# An antibody Fv against the phytocyanin domain of early nodulin-like protein 16

A phenylalanine sits on a loop of the phytocyanin domain of Arabidopsis thaliana early nodulin-like protein 16, a nonpolar ring in a site otherwise rich in arginine. A series of antibody Fv variants was ranked against this site. All structures and changes in binding were computed, and none was measured.

Target sequence: KRWTVGDNKFWNPNINYTIWAQDKHFYLDDWLYFVYERNQYNVIEVNETNYISCNPNNPIANWSRGAGRDLVHLNVTRHYYLISGNGGGCYGGMKLAVLVEK

Starting Fv: VH: EVQLVESGGGLVKPGGSLRLSCAASGFTFSNYTMHWVRQTPEKRLEWVATIRGLISIKYFPDSVKGRFTISRDNAKNSLYLQMNSLRAEDTAVYYCAREDFGVTDEPTDALDVWGQGTTVTVSS VL: DIVMTQTPLSLSVTPGQPASISCKSSQRLLEGDDFTYLNWYLQKPGQSPQLLIYYASNRASGVPDRFSGSGSGTDFTLKISRVEAEDVGVYYCMQQYDYPYTFGGGTKVEIK

Backbone model:
């Protein structure tokens, strides 16, 4: 299954992605789809500490390809922590934590 | 029934302006990314403009950037293309098209619905 | 910009015979393991384009199974196993991998 993060509000500041995610279950081989204005934000995967602190340094992965539409493959049963590491986005609420279930 | 109906085409002199409209029905318009695509007299298809979502993210190719503007009125289920500083090479049939993105179990991420088109002719 | 090159420019096909159309992109269109942003459209005479194939190989709703798409990397093929009269028109490939979105030049299919 592919999930459009934020639904029709997409990946933007001042949206609570914890609320968006709380009624959903994410399974192995699901996809997260991030849609945003290209070059203004990005999609990076970080560890839990850097998710809490909005620290974009030393990311686990950079999922951004520059088109303003990015796919994150949930291919491991673990927590994934995604932020926008630029544009001040993470401090503005552009952060998402999901737990992938089997 | 999902429908898109374009209007506003016509004959215009070089340097002139036109505004195209696209009336949408049969779906929740505000949830969809919308596009304008034109077809030249030589039958080439060219993407012309994109407008995404409730927050109007807009994209244009270099050939029309700065001359064309895309907008939408979600309350009226309407998409618009404002074309300024028209040139002979802008002569085409202009289609509005809907992009099917991931609200279903099988999104296509493709232009799944097209209107019938409206003809723009730029000539002296 | 991603250049999309279609061959041939036209085909004349005896009814019931197969047809094959090639589309080549100037760069890879694959994102992740599953998402190839290559679509095929058919424009029948006097009509607007209609979606035929998405993600390189998936038939759109209502498209007969005589149509199939395939391809990897930069080389894509649309096949019609047995051409019928209603299949005449111009076929276009399109990439939606990156802006600007670009189409192939089209392949006209006719019945001889």
């Amino acid at each position: 299954k592919r999930w459009t993060v934020g639904d029709n509000k997409f990946w933007n500041p001042n949206i609570n992605y914890t609320i968006w995610a709380q009624d959903k279950h994410f399974y192995l081989d699901d996809w997260l789809y991030f849609v945003y204005e290209r070059n203004q934000y990005n999609v990076i995967e970080v560890n839990e500490t850097n998710y809490i602190s909005c620290n974009p340094n030393n990311p686990i992965a950079n999922w951004s390809r520059g088109a303003g539409r990015d796919l994150v493959h949930l291919n491991v049963t673990r927590h994934y922590y995604l932020i926008s590491g630029n544009g001040g986005g993470c401090y503005g609420g552009m952060k998402l934590a999901v737990l992938v279930e089997k | 029934e999902v429908q898109l109906v374009e209007s506003g085409g016509g004959l215009v002199k070089p340097g002139g302006s036109l505004r195209l409209s696209c009336a949408a029905s049969g779906f929740t318009f505000s949830n969809y990314t919308m596009h304008w695509v034109r077809q030249t007299p030589e039958k080439r298809l060219e993407w012309v403009a994109t407008i995404r979502g409730l927050i109007s993210i807009k994209y244009f190719p270099d050939s029309v950037k700065g001359r064309f503007t895309i907008s939408r009125d979600n309350a009226k289920n309407s998409l618009y293309l404002q074309m300024n500083s028209l040139r002979a090479e802008d002569t085409a049939v202009y289609y509005c098209a809907r992009e099917d993105f991931g609200v279903t179990d099988e999104p296509t991420d493709a232009l799944d619905v097209w209107g019938q088109g409206t003809t723009v002719t730029v000539s002296s | 910009d991603i250049v999309m090159t279609q061959t041939p420019l036209s085909l004349s096909v005896t009814p019931g015979q197969p047809a094959s159309i090639s589309c080549k992109s100037s760069q890879r269109l694959l994102e992740g393991d599953d998402f190839t942003y290559l679509n095929w459209y058919l424009q029948k005479p006097g009509q607007s384009p209609q979606l035929l194939i998405y993600y390189a190989s998936n038939r759109a709703s209502g498209v007969p199974d005589r149509f199939s798409g395939s391809g990897s990397g930069t080389d894509f093929t649309l096949k019609i196993s047995r051409v019928e009269a209603e299949d005449v028109g111009v076929y276009y490939c399109m990439q939606q991998y990156d802006y600007p979105y670009t189409f192939g030049g089209g392949t006209k299919v006719e019945i001889k």

Numbering is sequential along each chain. Binder residues carry the prefix VH or VL, and unprefixed residues belong to the target. In the starting model, VH met the phenylalanine, F10, while VL covered W31, R65 and L71. Both chains reached R2, R38 and R69.

## The heavy-chain loops around F10

In round 1, VH F101L left predicted binding about unchanged, and the starting design remained the running best. The ring of this CDR-H3 residue had rested against F10, whereas leucine lay against Y33. One nonpolar contact apparently stood in for another.

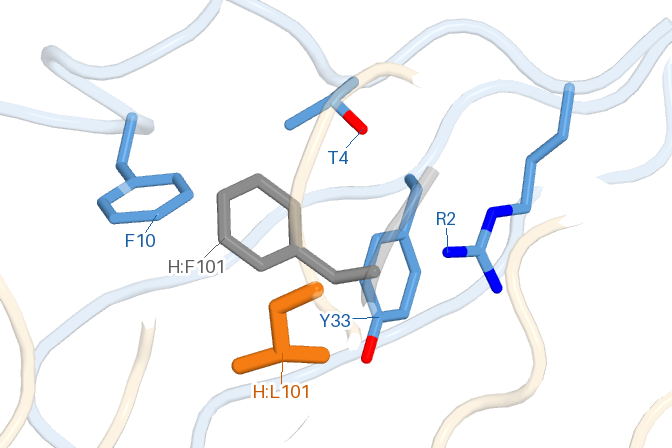
VH F101L with target R2, T4, F10 and Y33, showing the old side chain in gray, the new in orange and the target residues in blue. Each close-up shows one of several predicted models, with close polar atoms joined by dashes; only those that persist from model to model count as bonds in the text.

Where VH G53S was made, in round 2, predicted affinity slipped slightly. Glycine and serine alike only grazed N8 and F10 from CDR-H2. Nearby, VH Y59 lost its hydrogen bonds to the backbone of Y36 and R38, suggesting a small disturbance of the loop. Glycine was retained.

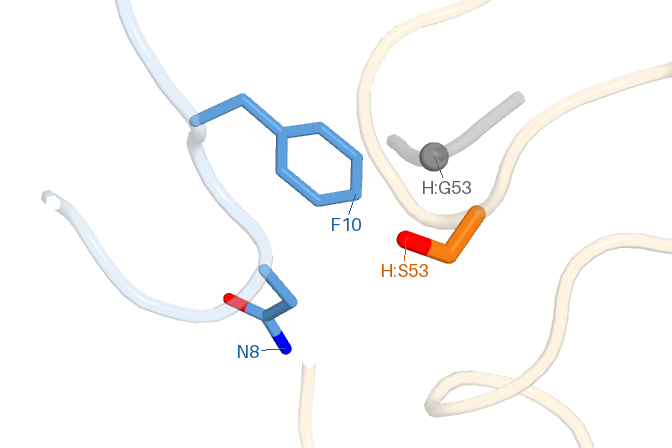
VH G53S with target N8 and F10.

With VH G102L swapped in for round 3, the Fv ended up a stronger predicted binder and became the running best. Glycine had scarcely reached R2 and T4, while leucine settled against T4 and D7. Hydrogen bonds also appeared from the backbone of VH F101 to T4 and between the backbones of VH T104 and R2, so the gain may have reflected a better seating of CDR-H3 as a whole.

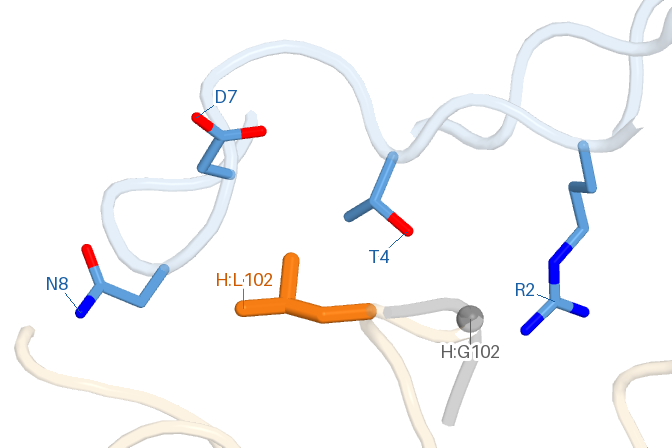
VH G102L with target R2, T4, D7 and N8.

Round 4 examined VH F101L again, now beside VH L102, and modelled binding was greatly enhanced. Leucine kept the backbone hydrogen bond to T4 and the contact with F10, and exchanged N8 for the nonpolar V35. Elsewhere, VH E99 gained a salt bridge to R69. The contrast with round 1 suggested that the fit of this leucine depended on how its neighbour positioned the loop. Both leucines were carried forward.

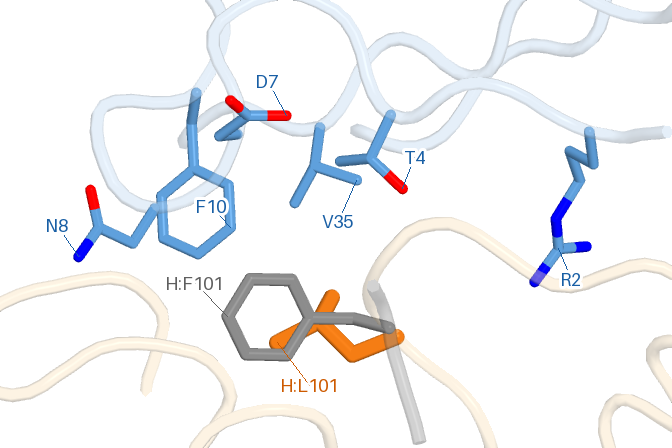
VH F101L with target R2, T4, D7, N8, F10 and V35.

The round 5 variant, combining VH I55V, VH L102G and VL Q96G, was predicted to bind far less tightly than the running best and was set aside. The pose shifted. VH V55 reached N12, VH G102 gave up leucine's hold on T4 and D7, and VL G96 kept the backbone hydrogen bond to R69. The loss could not be assigned to any one substitution.

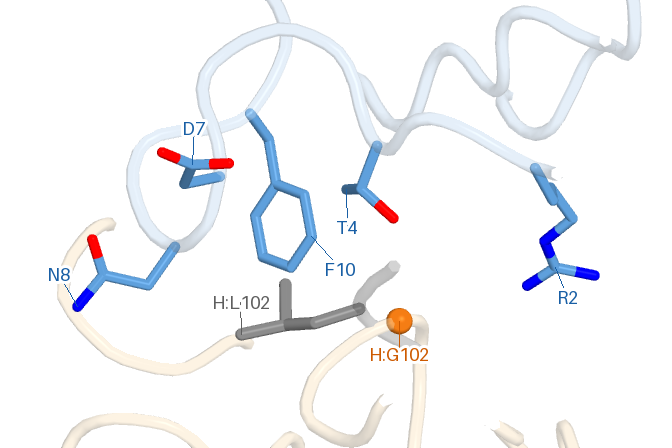
VH L102G with target R2, T4, D7, N8 and F10.

In round 6, computed binding strength for VH I55V alone was lower than for the running best, so isoleucine stayed. Neither side chain held a steady target contact. VL Y99 lost touch with R38, but the local contacts did not explain the decline.

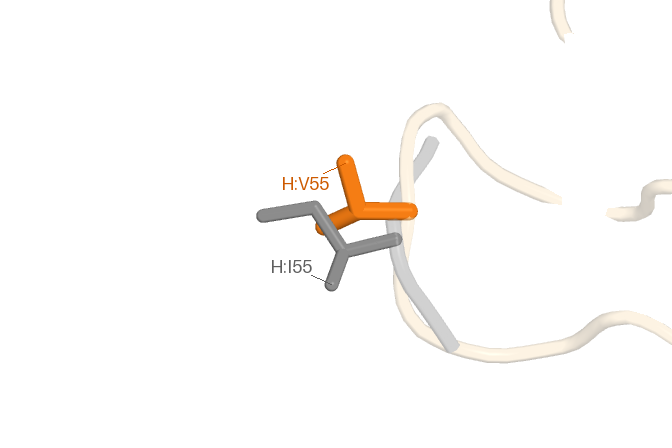
VH I55V, with no target residue close enough to be drawn.

## CDR-H2 beside R38

Round 7 introduced VH Y59E, and predicted binding was essentially unchanged. Tyrosine had leaned on R38 and hydrogen-bonded to its backbone. Glutamate also lay against R38 and formed a salt bridge with it, but VL D98 lost its own bridge to that arginine. R38 seemed merely to have changed partners, and the running best kept tyrosine.

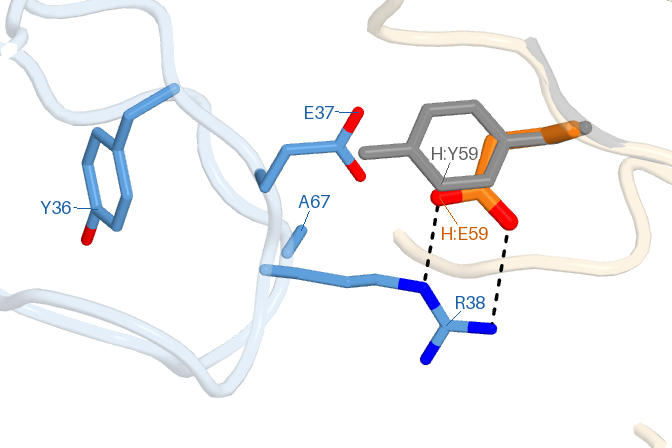
VH Y59E with target Y36, E37, R38 and A67.

## Along CDR-H3

Where VH D100E was made, in round 8, predicted affinity fell steeply. Both acids only brushed R2, yet the variant lost the VH E99 salt bridge to R69 and the contacts of VH I57 with F10 and VL Y99 with R38. Aspartate, which was retained, may have helped to shape the loop.

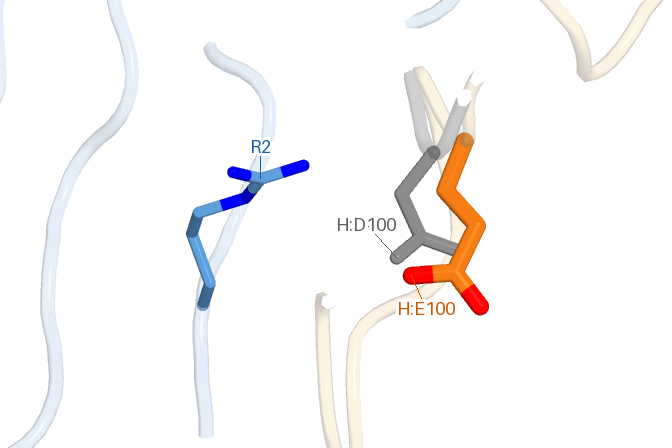
VH D100E with target R2.

Swapping in VH D105E for round 9 gave a weaker predicted binder, which was not kept. Either acid made only glancing contact with K1. The same contacts with R69, F10 and R38 disappeared as in the preceding round, again suggesting an indirect cost of lengthening a side chain while conserving its charge.

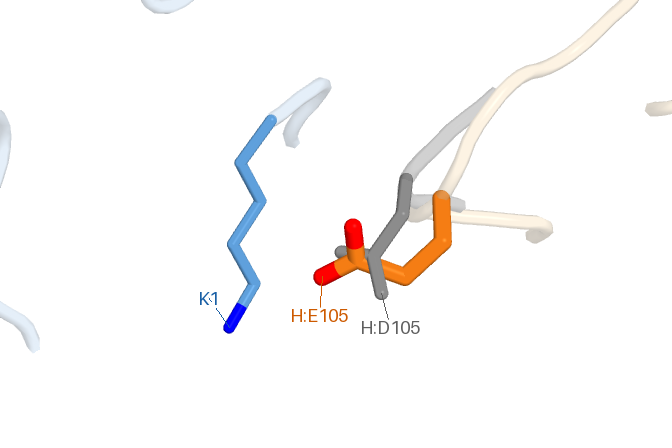
VH D105E with target K1.

Round 10 examined VH T104D, which greatly diminished modelled binding. Threonine had lain along R2, their backbones joined by a hydrogen bond. Aspartate traded both interactions for a salt bridge to K1, and VH E99 again parted from R69. An ion pair at the end of the target chain was probably poor compensation, and threonine stayed.

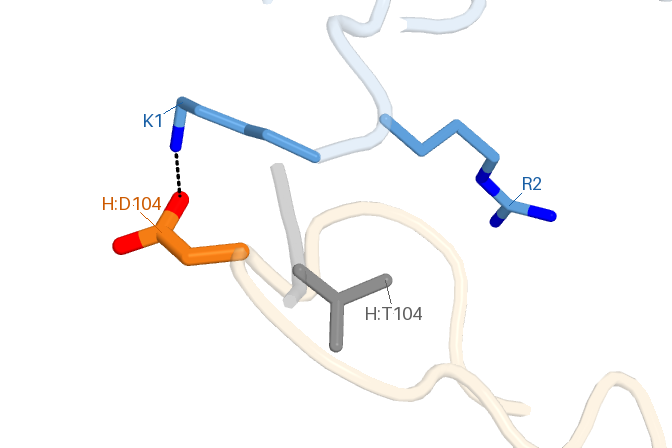
VH T104D with target K1 and R2.

The VH E99D variant of round 11 was predicted to bind far less tightly than the running best and was dropped. Glutamate had formed a salt bridge with R69, while aspartate, one methylene shorter, found no lasting partner and presumably could not span the gap. VH L102 also lost contact with D7.

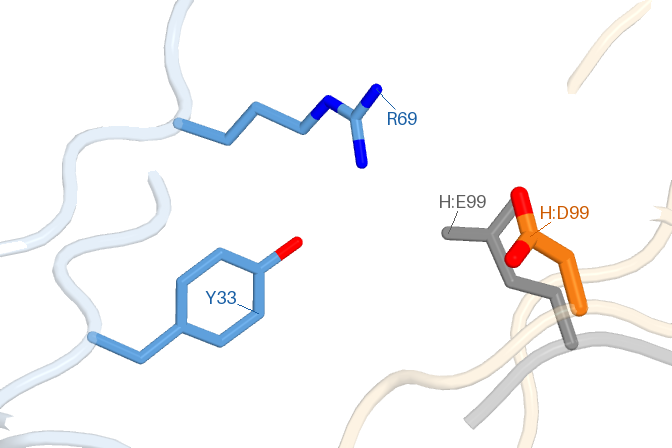
VH E99D with target Y33 and R69.

## The light-chain side

In round 12, computed binding strength for VL Q96Y was far lower than for the running best. This CDR-L3 position hydrogen-bonded to R69 through its backbone both before and after. The bulky ring may have disturbed neighbouring loops, since VH Y59 released R38 and VH I57 left F10. The substitution was discarded.

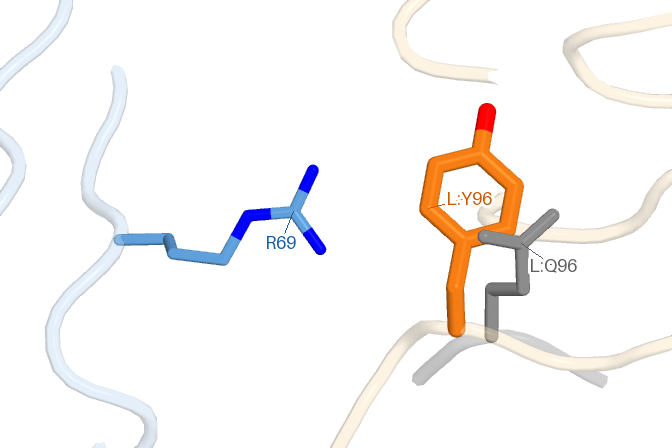
VL Q96Y with target R69.

Round 13 brought VL D34Y, and predicted binding weakened. Tyrosine preserved this CDR-L1 position's contact with W31 and also met H73, with a hydrogen bond. However, VH Y59 lost its hydrogen bond to the R38 backbone and VL Y99 its contact with R38, which may have outweighed the local gain. Aspartate remained.

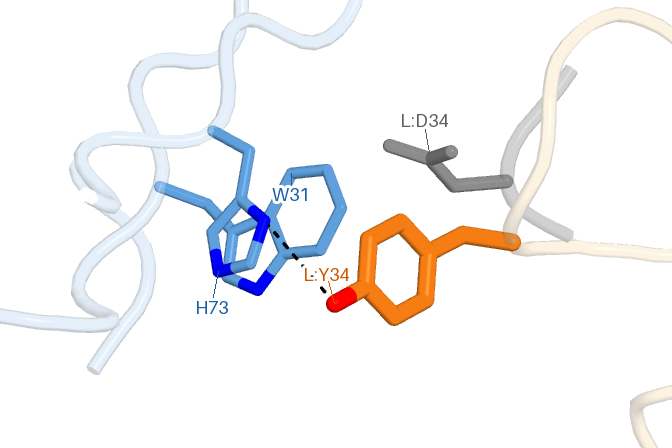
VL D34Y with target W31 and H73.

## Across the site, from F10 to the arginines

Where VH R52M, VH L102G and VL Q96G were made together, in round 14, predicted affinity climbed, giving a new running best with a shifted pose. VH R52 had held a positive charge near R69, whereas neutral methionine nestled against F10 and V35. VH G102 replaced leucine's contacts at T4 and D7 with a backbone hydrogen bond to T4, and VL G96 maintained the backbone bond to R69. The VH E99 salt bridge was lost, so it was evidently dispensable in this arrangement.

Both glycines had also been present in round 5, which made relief of charge repulsion a plausible explanation for the different outcome. That round had included the unfavorable VH I55V, however, and no variant isolated VH R52M.

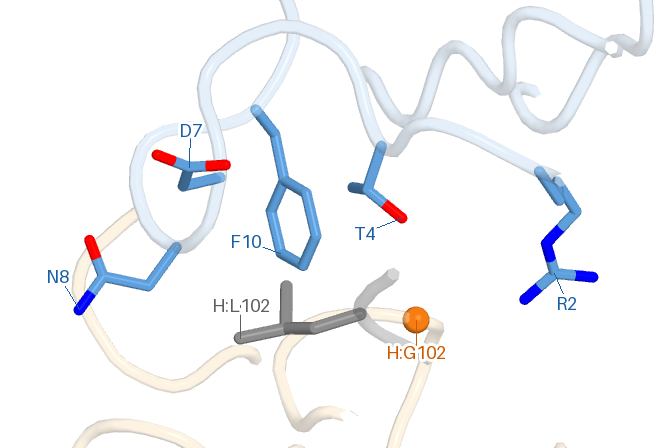
VH L102G with target R2, T4, D7, N8 and F10.

With VH P107W swapped in for round 15, the Fv ended up a slightly stronger predicted binder, and the substitution was carried forward. Proline had only skimmed R2, while tryptophan lay against it, plausibly because a broad aromatic face suits arginine. VH L101 also regained a backbone hydrogen bond to T4, though it lost a contact with R69.

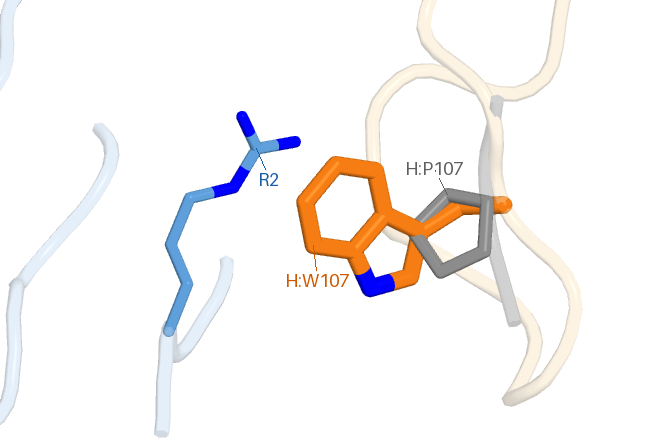
VH P107W with target R2.

Round 16 examined VH Y59V, VH L101V and VL D34L together, and modelled binding was greatly diminished. VH V59 no longer held R38, and VL L34 kept only a marginal contact with W31. VH V101 still met F10, with backbone hydrogen bonds to R2 as well as T4. A looser hold on R38 and W31 may have contributed, but the effects could not be separated. The running best stood.

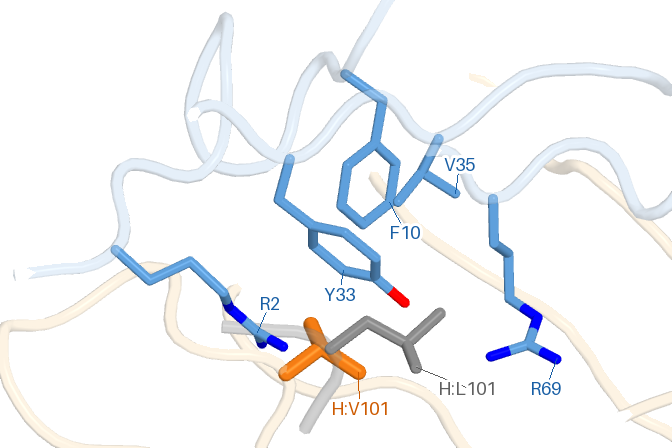
VH L101V with target R2, F10, Y33, V35 and R69.

## The interface as a whole

The best design overall came from round 15. It differed from the start by VH R52M, VH F101L, VH P107W and VL Q96G, with VH position 102 back at glycine. Its interface was modelled with confidence, and its predicted binding was far better than that of the starting Fv.

Final Fv: VH: EVQLVESGGGLVKPGGSLRLSCAASGFTFSNYTMHWVRQTPEKRLEWVATIMGLISIKYFPDSVKGRFTISRDNAKNSLYLQMNSLRAEDTAVYYCAREDLGVTDEWTDALDVWGQGTTVTVSS VL: DIVMTQTPLSLSVTPGQPASISCKSSQRLLEGDDFTYLNWYLQKPGQSPQLLIYYASNRASGVPDRFSGSGSGTDFTLKISRVEAEDVGVYYCMQGYDYPYTFGGGTKVEIK

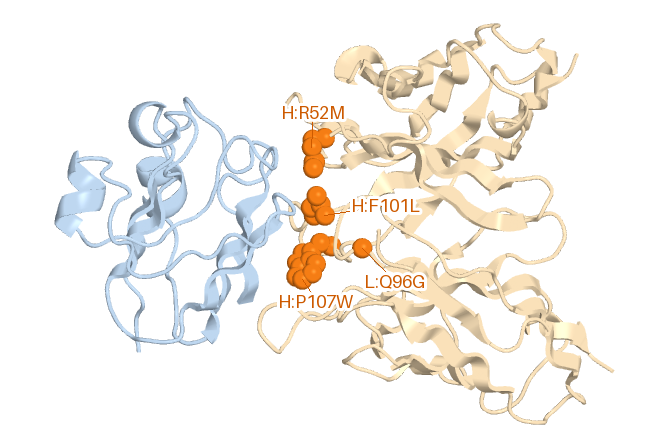
The whole final complex, with the target in pale blue, the binder in pale orange and the side chains that differ from the start as orange spheres.

Around F10 and V35, the predictions favored flexible nonpolar side chains: leucine at VH 101, given a suitable loop context, and methionine at VH 52 as part of a combined change. Along R2 and T4 they favored backbone hydrogen bonds from CDR-H3, with an aromatic ring at VH 107 and the acid of VH D109 meeting R2. Leucine at VH 102 helped in one setting, while glycine served in another. The best model held R69 through the CDR-L3 backbone and VL Y101, R65 through VL E31, R38 through VH Y59 and VL D98, and W31 through VL D34 and VL F35.

In the backgrounds tested, the predictions disfavored tyrosine at VL 34 or VL 96, aspartate at VH 104, valine at VH 55 and, mildly, serine at VH 53. They also favored leaving the acids at VH 99, 100 and 105 at their original lengths, even where those side chains hardly met the target.